A methionine on a loop of acylphosphatase is the landmark of the site considered here, a patch that also takes in parts of the neighbouring helices and strands. The binder is an antibody Fv. All the structures and outcomes described are computed predictions, and none has been measured in the laboratory.

Target sequence: MIKQIKIKVYGQVQMVMFRDSVRRQAKKLGLTGWVKNEPDDTVQIFAEGDEEGLKELVKWCYNGPVLARVDKIDVEWGEATGKFDKFKIE

Starting design: VH: EVQLLESGGGLVQPGGSLRLSCAASGFTFAYYAMYWVRQAPGKGLEWVSSISSSSSYIYYADSVKGRFTISRDNSKNTLYLQMNSLRAEDTAVYYCAREFTDDDDDDDDYWGQGTLVTVSS VL: DIQMTQSPSSLSASVGDRVTITCRASQSVLDFLNWYQQKPGKAPKLLIYAGSSLQSGVPSRFSGSGSGTDFTLTISSLQPEDFATYYCQQNIRYRLTFGQGTKLEIK

The predicted pose of the binder on its target:
Amino acid sequence: MIKQIKIKVYGQVQMVMFRDSVRRQAKKLGLTGWVKNEPDDTVQIFAEGDEEGLKELVKWCYNGPVLARVDKIDVEWGEATGKFDKFKIE
Amino acid sequence: EVQLLESGGGLVQPGGSLRLSCAASGFTFAYYAMYWVRQAPGKGLEWVSSISSSSSYIYYADSVKGRFTISRDNSKNTLYLQMNSLRAEDTAVYYCAREFTDDDDDDDDYWGQGTLVTVSS
Amino acid sequence: DIQMTQSPSSLSASVGDRVTITCRASQSVLDFLNWYQQKPGKAPKLLIYAGSSLQSGVPSRFSGSGSGTDFTLTISSLQPEDFATYYCQQNIRYRLTFGQGTKLEIK
């Protein structure tokens, strides 16, 4: 149903428009939350919405934007907070 | 308000060295990749170097590779460019720039004001 | 590397004119293409991002179009404050590249 997901993306994922591409995907899928770069060169995603939409976002993150190299992702599922009304880059 | 303030430019002879600094404020510096971009007098913009948030991914233009070193200190919110073996063609205004994102609402400068480096005998 | 070629290198136009500047990439940059305005003695200012998205605070007379390799910046009704040099810039890869610039003079 409505769920929460945390995704941590590893690889050459900064400086390849990863955050902007995630926001575009999240908006298309009707998801809320945020995405940011982390100081360890990873990208962190926090998203809430319909479980099917979240699964599609996870599937997309395995490859990312065309020129990213995604080495792995860590995914953690949880209960939605309902605290977000849009998807933003932090 | 995003602010980027370059310093360290000046006049130097060929073969000399300079270290540029860029002080960042108004955003979480450690979350952003950073760039150096230069502009020779009367010429266009030329990318010089890129550095990731952790400094693990660093890239240089071919024209400066082996002579320039980009670095950052996230605890001081500062980006650096060490320029060695300077040549006349390195004469330019050097800008520090932050990685672009499309979620900023302010009409801020993602670029510093620039610092002039002149390499001349 | 991705080479960015702007056309024209310079142009003169009158206030009120419609002005078009083009940018061609040597390989696809999808829509990860920015347009900057630079006035003498100043740092570049972002006008358009993602090929066609207008940056906050930029007048609506500026517009961007295109994707892939061919992009266009249009000023629908040129104003006196629009004289400047304009640059396209790709940001799809780790290495940024800029077009050589287009100098716009107002007559």

Residues are numbered sequentially along each chain, without an antibody numbering scheme. Each trial makes one mutation in the current lead and is compared with it. The first lead is the starting design, which cannot be placed on the target with any confidence.

Trial 1 makes light-chain Y94M, in CDR-L3, and the design ranks lower. A flexible thioether replaces an aromatic ring and its hydroxyl. Neither version has a reliable pose, so the loss cannot be traced to a contact, and the tyrosine stays.

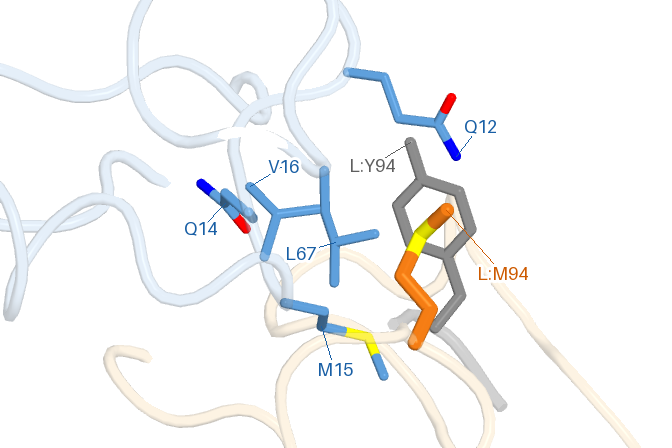
Light-chain Y94M, with the old side chain in gray, the new one in orange and target Q12, Q14, M15, V16 and L67 in blue. These views use one predicted model apiece and draw its polar contacts as dashes; the description keeps to bonds found in a majority of the models.

Trial 2 tries light-chain Y94I, and the modelled interaction gets weaker. The placement is again uncertain. Since both methionine and the stiffer, branched isoleucine fall short of tyrosine, hydrophobicity alone seems insufficient at this position.

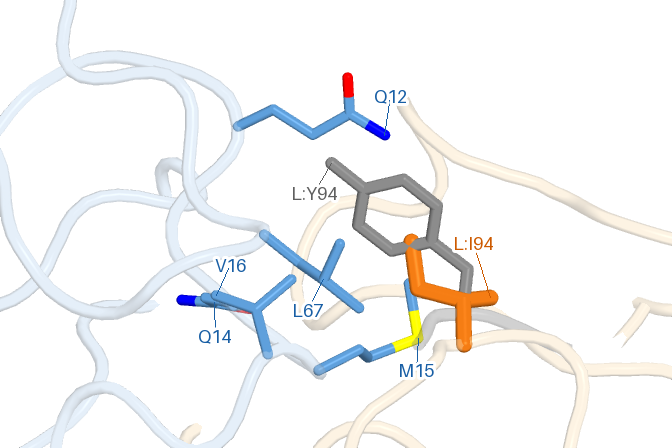
Light-chain Y94I beside target Q12, Q14, M15, V16 and L67.

In trial 3, heavy-chain F100S in CDR-H3 ranks lower. Serine leaves a small polar group where there was a large nonpolar ring. Losing surface that could be buried is a plausible cost, although there is no dependable pose to confirm it.

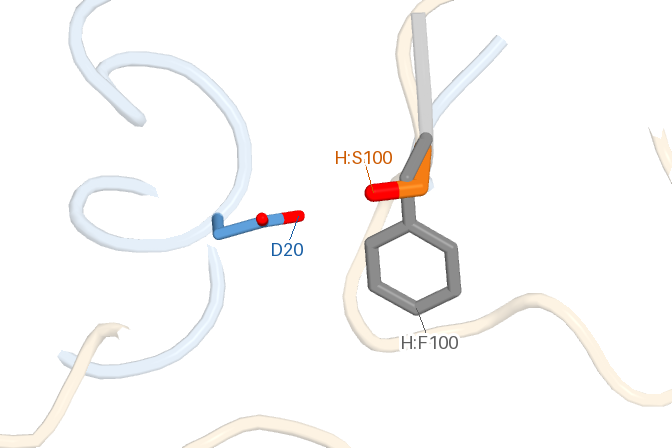
Heavy-chain F100S shown with target D20.

Trial 4 introduces heavy-chain Y59D in CDR-H2, which weakens the modelled interaction. The mutation removes a ring and adds a negative charge at once. With the binding geometry unsettled, those two effects cannot be separated.

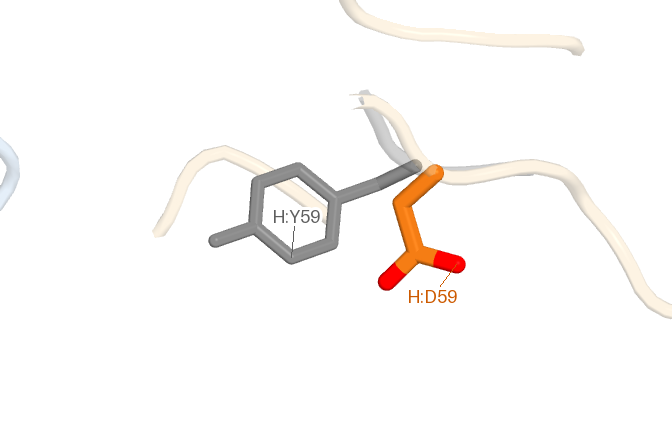
Heavy-chain Y59D, with the old binder laid onto the new pose and no target residue near enough to draw.

Trial 5, heavy-chain A30M in CDR-H1, leaves the ranking about where it was. The longer nonpolar side chain appears to be tolerated, but the complex remains poorly defined. The current lead keeps its alanine.

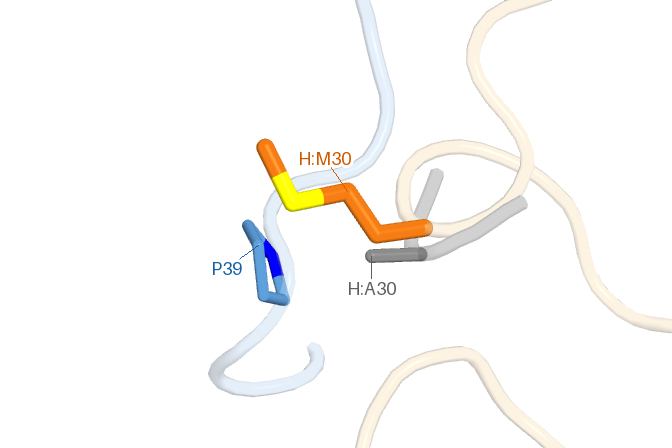
Heavy-chain A30M shown with target P39.

With heavy-chain S52Q in trial 6, the design ranks lower. Glutamine keeps this CDR-H2 position polar while moving its hydrogen-bonding groups farther from the backbone. The extra length may be unwelcome, but neither pose is firm enough to show why.

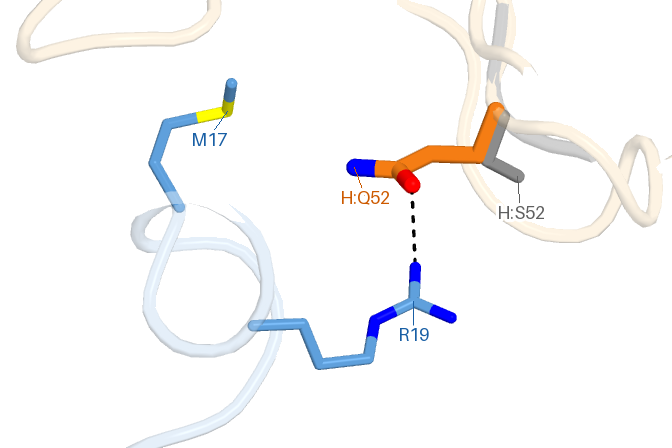
Heavy-chain S52Q with target M17 and R19, the old binder overlaid on the new pose.

Trial 7 makes heavy-chain S52R, and the modelled interaction is weaker. There are still no trustworthy contacts to compare. A neutral long side chain and a positive one both trail serine here, which points more towards size than charge as the problem.

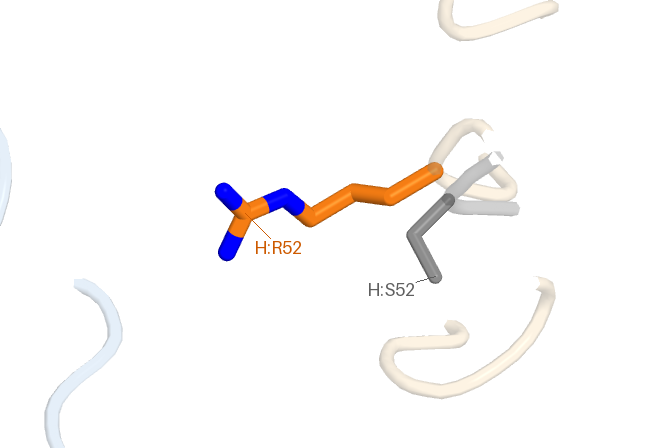
Heavy-chain S52R, with the old binder overlaid on the new pose and no target residue within drawing range.

Trial 8 moves one place along CDR-H2 to heavy-chain S53R, which ranks below the current lead. A compact hydroxyl gives way to a long, charged side chain. Either bulk or charge could be responsible, and the uncertain placement does not decide between them.

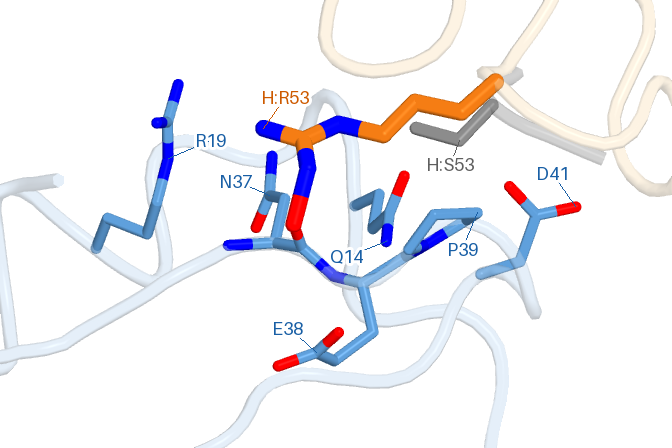
Heavy-chain S53R among target Q14, R19, N37, E38, P39 and D41.

In trial 9, light-chain F32M in CDR-L1 gives a weaker modelled interaction. Methionine preserves the nonpolar character but lacks the flat, rigid face of phenylalanine. Shape may therefore matter, though this is a reading of the chemistry without a settled pose. The starting design is still the current lead.

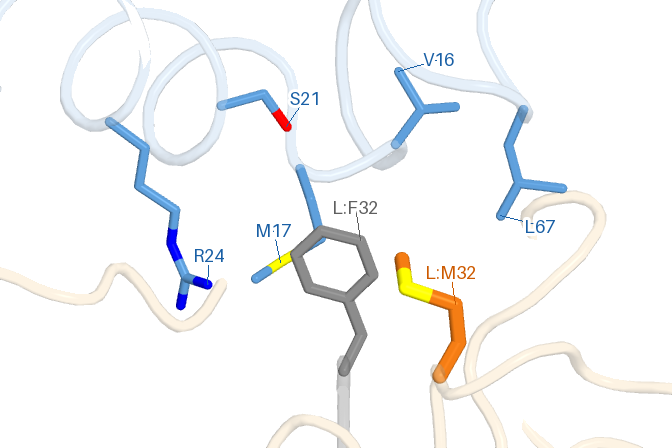
Light-chain F32M with target V16, M17, S21, R24 and L67.

Trial 10 makes light-chain R93E in CDR-L3, and the design ranks far higher. The Fv now takes a well-defined position, with the new glutamate resting against L67 in a target loop. The site carries several basic residues, including target R19, R23 and R24, so exchanging a positive charge for a negative one may improve the overall electrostatic match. The glutamate shows no salt bridge to the target, however, and removing arginine could matter as much as adding an acid. This mutation is carried forward.

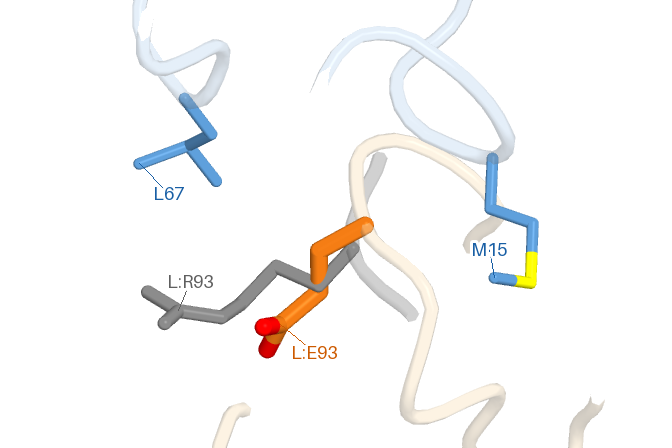
Light-chain R93E next to target M15 and L67.

Trial 11 puts heavy-chain S53I into the new lead, and the modelled interaction gets far weaker. The serine hydrogen-bonds to target Q14 through its side chain and to Q14 and D41 through its backbone, while lying against P39. Isoleucine touches target Q14, N37, E38 and P39 but makes none of those bonds.

The disturbance also spreads. Heavy-chain A30 and Y31 lose contact with target P39, and heavy-chain Y35 loses target M15. A new salt bridge from heavy-chain D105 to target K86 does not make up the difference. The likely reading is that a larger, wholly nonpolar side chain displaces a closely fitted polar loop. The current lead keeps serine.

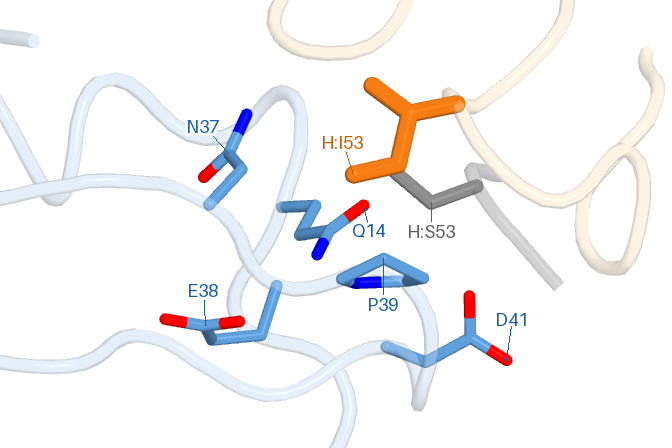
Heavy-chain S53I among target Q14, N37, E38, P39 and D41.

Trial 12, heavy-chain Y32T in CDR-H1, makes the modelled interaction far stronger. The tyrosine only grazes target R19, N37 and E90, and the threonine has no persistent target contact, so the benefit appears to be indirect. Heavy-chain Y31 gains packing against target E38, and heavy-chain S50 against target M15. Meanwhile heavy-chain A30 slips away from target P39, and heavy-chain D102 comes near the similarly charged target D20. Removing a bulky, little-used ring may let the surrounding loops seat well enough to outweigh those costs. This variant becomes the current lead.

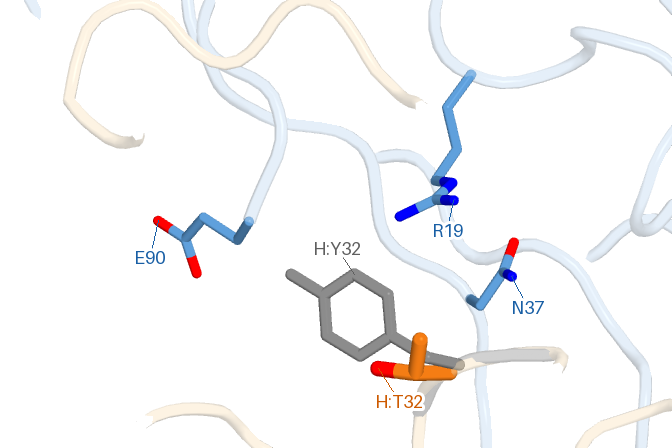
Heavy-chain Y32T shown with target R19, N37 and E90.

In trial 13, heavy-chain S53T ranks higher. Threonine retains the serine's hydrogen bonds to target Q14 and D41 and its contact with P39. It adds side-chain hydrogen bonds to target D41 and to the backbone of E38 and D41, along with packing against Q14. Elsewhere, heavy-chain S54 gives up a backbone-to-backbone bond with target P39, and light-chain I92 loses contact with target V66.

Threonine and isoleucine are both branched next to the backbone, so branching alone is unlikely to explain the isoleucine result. Taken with arginine, these variants suggest that the position needs a small side chain bearing a hydroxyl, with room for an added methyl group. The threonine is carried forward.

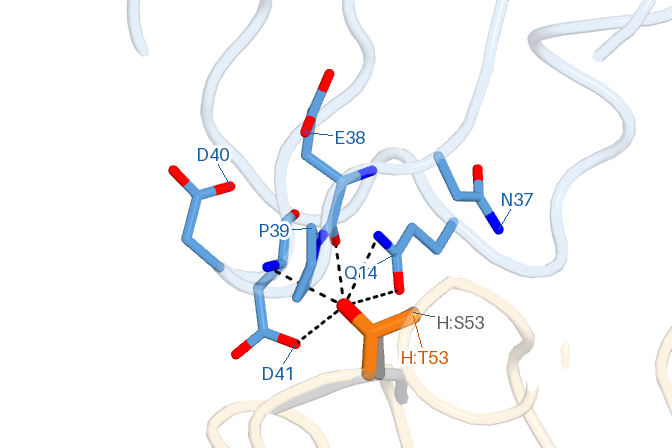
Heavy-chain S53T among target Q14, N37, E38, P39, D40 and D41.

Trial 14 makes heavy-chain S55G in CDR-H2, with no appreciable change in rank. Serine and glycine alike only brush target D41. Heavy-chain A30 and S54 recover their contacts with target P39, while heavy-chain S56 loses its backbone hydrogen bond to target D41. These shifts may roughly cancel, and the side chain itself seems to contribute little. The mutation is not kept.

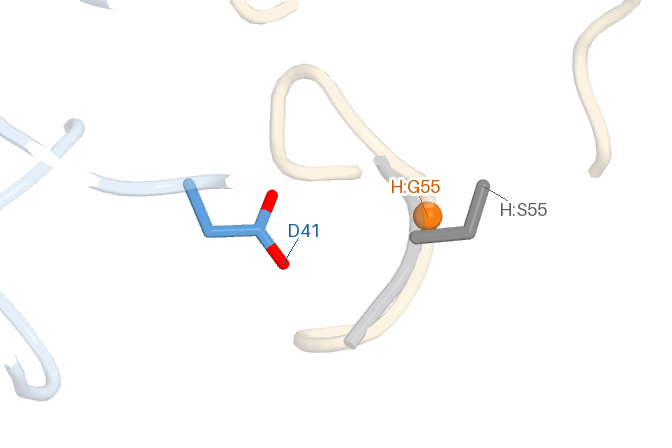
Heavy-chain S55G beside target D41.

With heavy-chain Y31K in trial 15, the modelled interaction is about as strong as before. Lysine preserves this CDR-H1 position's packing against target E38 and P39 and forms a salt bridge with E38. Heavy-chain A30 and S54 also regain their contacts with target P39. However, the new positive charge lies close to target K36, and that repulsion, together with the cost of stripping water from charged groups, may offset the gains. Tyrosine stays.

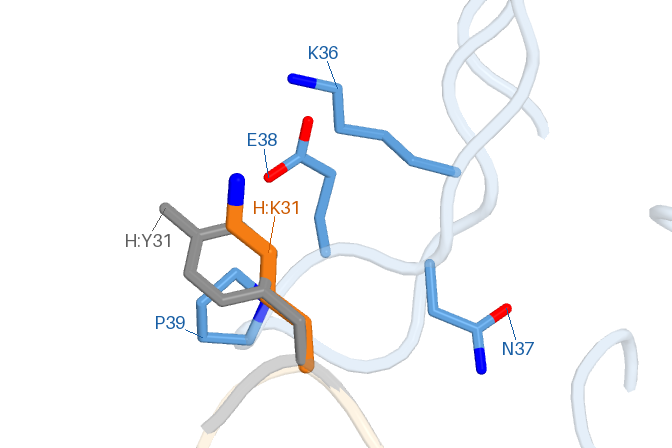
Heavy-chain Y31K with target K36, N37, E38 and P39.

Trial 16 tries heavy-chain Y31Q, which ranks roughly level with the current lead. Glutamine keeps the contact with target P39 and leans on N37 in place of E38, while heavy-chain A30 also meets P39. Tyrosine, lysine and glutamine all reach the proline and fare similarly, suggesting that reach matters more here than the chemistry at the tip. The lead is unchanged.

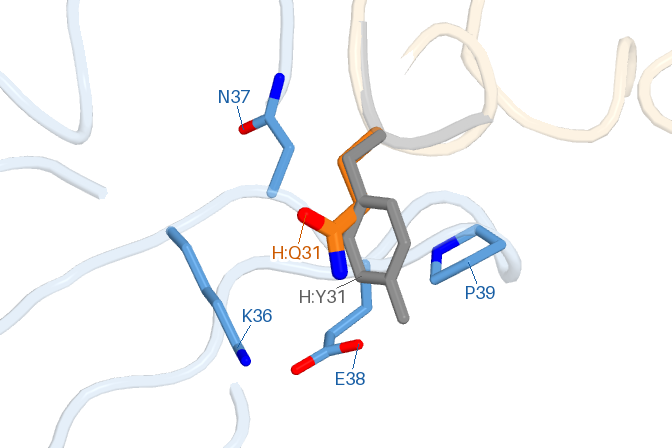
Heavy-chain Y31Q with target K36, N37, E38 and P39.

In trial 17, heavy-chain A30F weakens the modelled interaction. Alanine scarcely reaches target P39, whereas phenylalanine packs against it. The adjacent heavy-chain Y31 leaves target E38, packing on and hydrogen-bonding to K36 and bonding to N37 through its backbone. These contacts do not readily explain the decline. The rigid ring may push CDR-H1 into a less favourable arrangement, given that flexible methionine is tolerated here, albeit in the starting design. Alanine is retained.

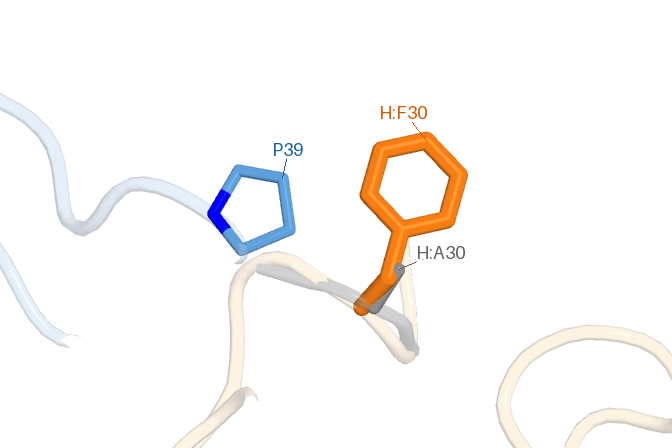
Heavy-chain A30F beside target P39.

Trial 18 makes heavy-chain I51E in CDR-H2, and the ranking hardly moves. Both residues have only glancing contact with target M15, and no other contact changes, which fits a position with little direct role at the interface. This says little about how the Fv's own stability would tolerate the charge. The mutation is not carried forward.

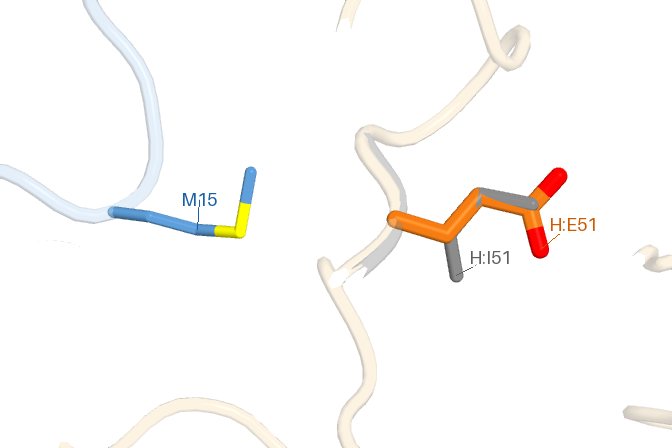
Heavy-chain I51E shown with target M15.

The best design overall is the one from trial 13, combining light-chain R93E with heavy-chain Y32T and S53T. It ranks far above the start, and its interface is predicted with confidence.

Its sequence is: VH: EVQLLESGGGLVQPGGSLRLSCAASGFTFAYTAMYWVRQAPGKGLEWVSSISTSSSYIYYADSVKGRFTISRDNSKNTLYLQMNSLRAEDTAVYYCAREFTDDDDDDDDYWGQGTLVTVSS VL: DIQMTQSPSSLSASVGDRVTITCRASQSVLDFLNWYQQKPGKAPKLLIYAGSSLQSGVPSRFSGSGSGTDFTLTISSLQPEDFATYYCQQNIEYRLTFGQGTKLEIK

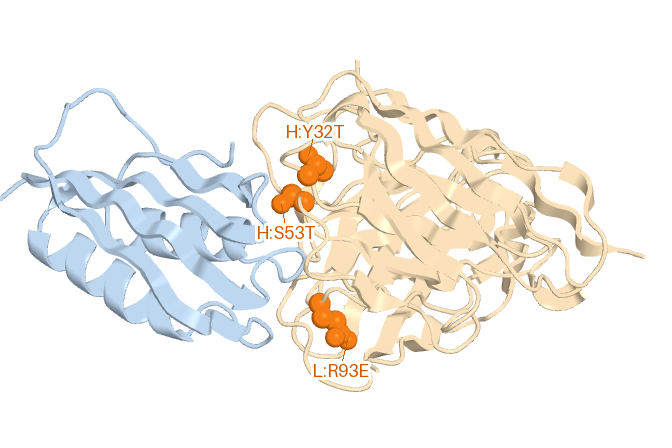
The whole final complex, with the target in pale blue, the binder in pale orange and the side chains that differ from the start as orange spheres.

The predictions favor a binder that surrounds the target's loop methionines, largely with aromatic side chains. Target M15 is held by light-chain Y94, which also pairs with its backbone, and by heavy-chain A33, Y35, S50, Y59 and E99. Target M17 meets heavy-chain F100 and light-chain F32. Every replacement tried at light-chain Y94 and F32 or heavy-chain Y59 and F100 ranks lower, so these rings are worth keeping, although those comparisons come from designs without a reliable pose.

Around target Q14 and D41, the predictions favor short hydroxyl side chains. Heavy-chain S52, T53, S54 and S56 all hydrogen-bond to target D41, with heavy-chain Y57 packed alongside. Serine is the best residue tried at heavy-chain position 52, and threonine at 53. Long side chains at either position, or isoleucine at 53, are best avoided.

The basic part of the site is matched by acids. Heavy-chain E99 forms a salt bridge with target R19, heavy-chain D102 and D104 with target R23, heavy-chain D104 also with target K86, and light-chain D31 with target R24, though no trial tests these pairs directly. At light-chain position 93, beside target L67, glutamate is strongly preferred to arginine.

At the margins, the predictions favor restraint in size: threonine over tyrosine at heavy-chain position 32, and alanine over phenylalanine at 30. Heavy-chain positions 31, 51 and 55 accept the mutations tried without gaining from them. Large rings suit the methionine patch, but at heavy-chain positions 30 and 32 they are predicted to cost more than they contribute.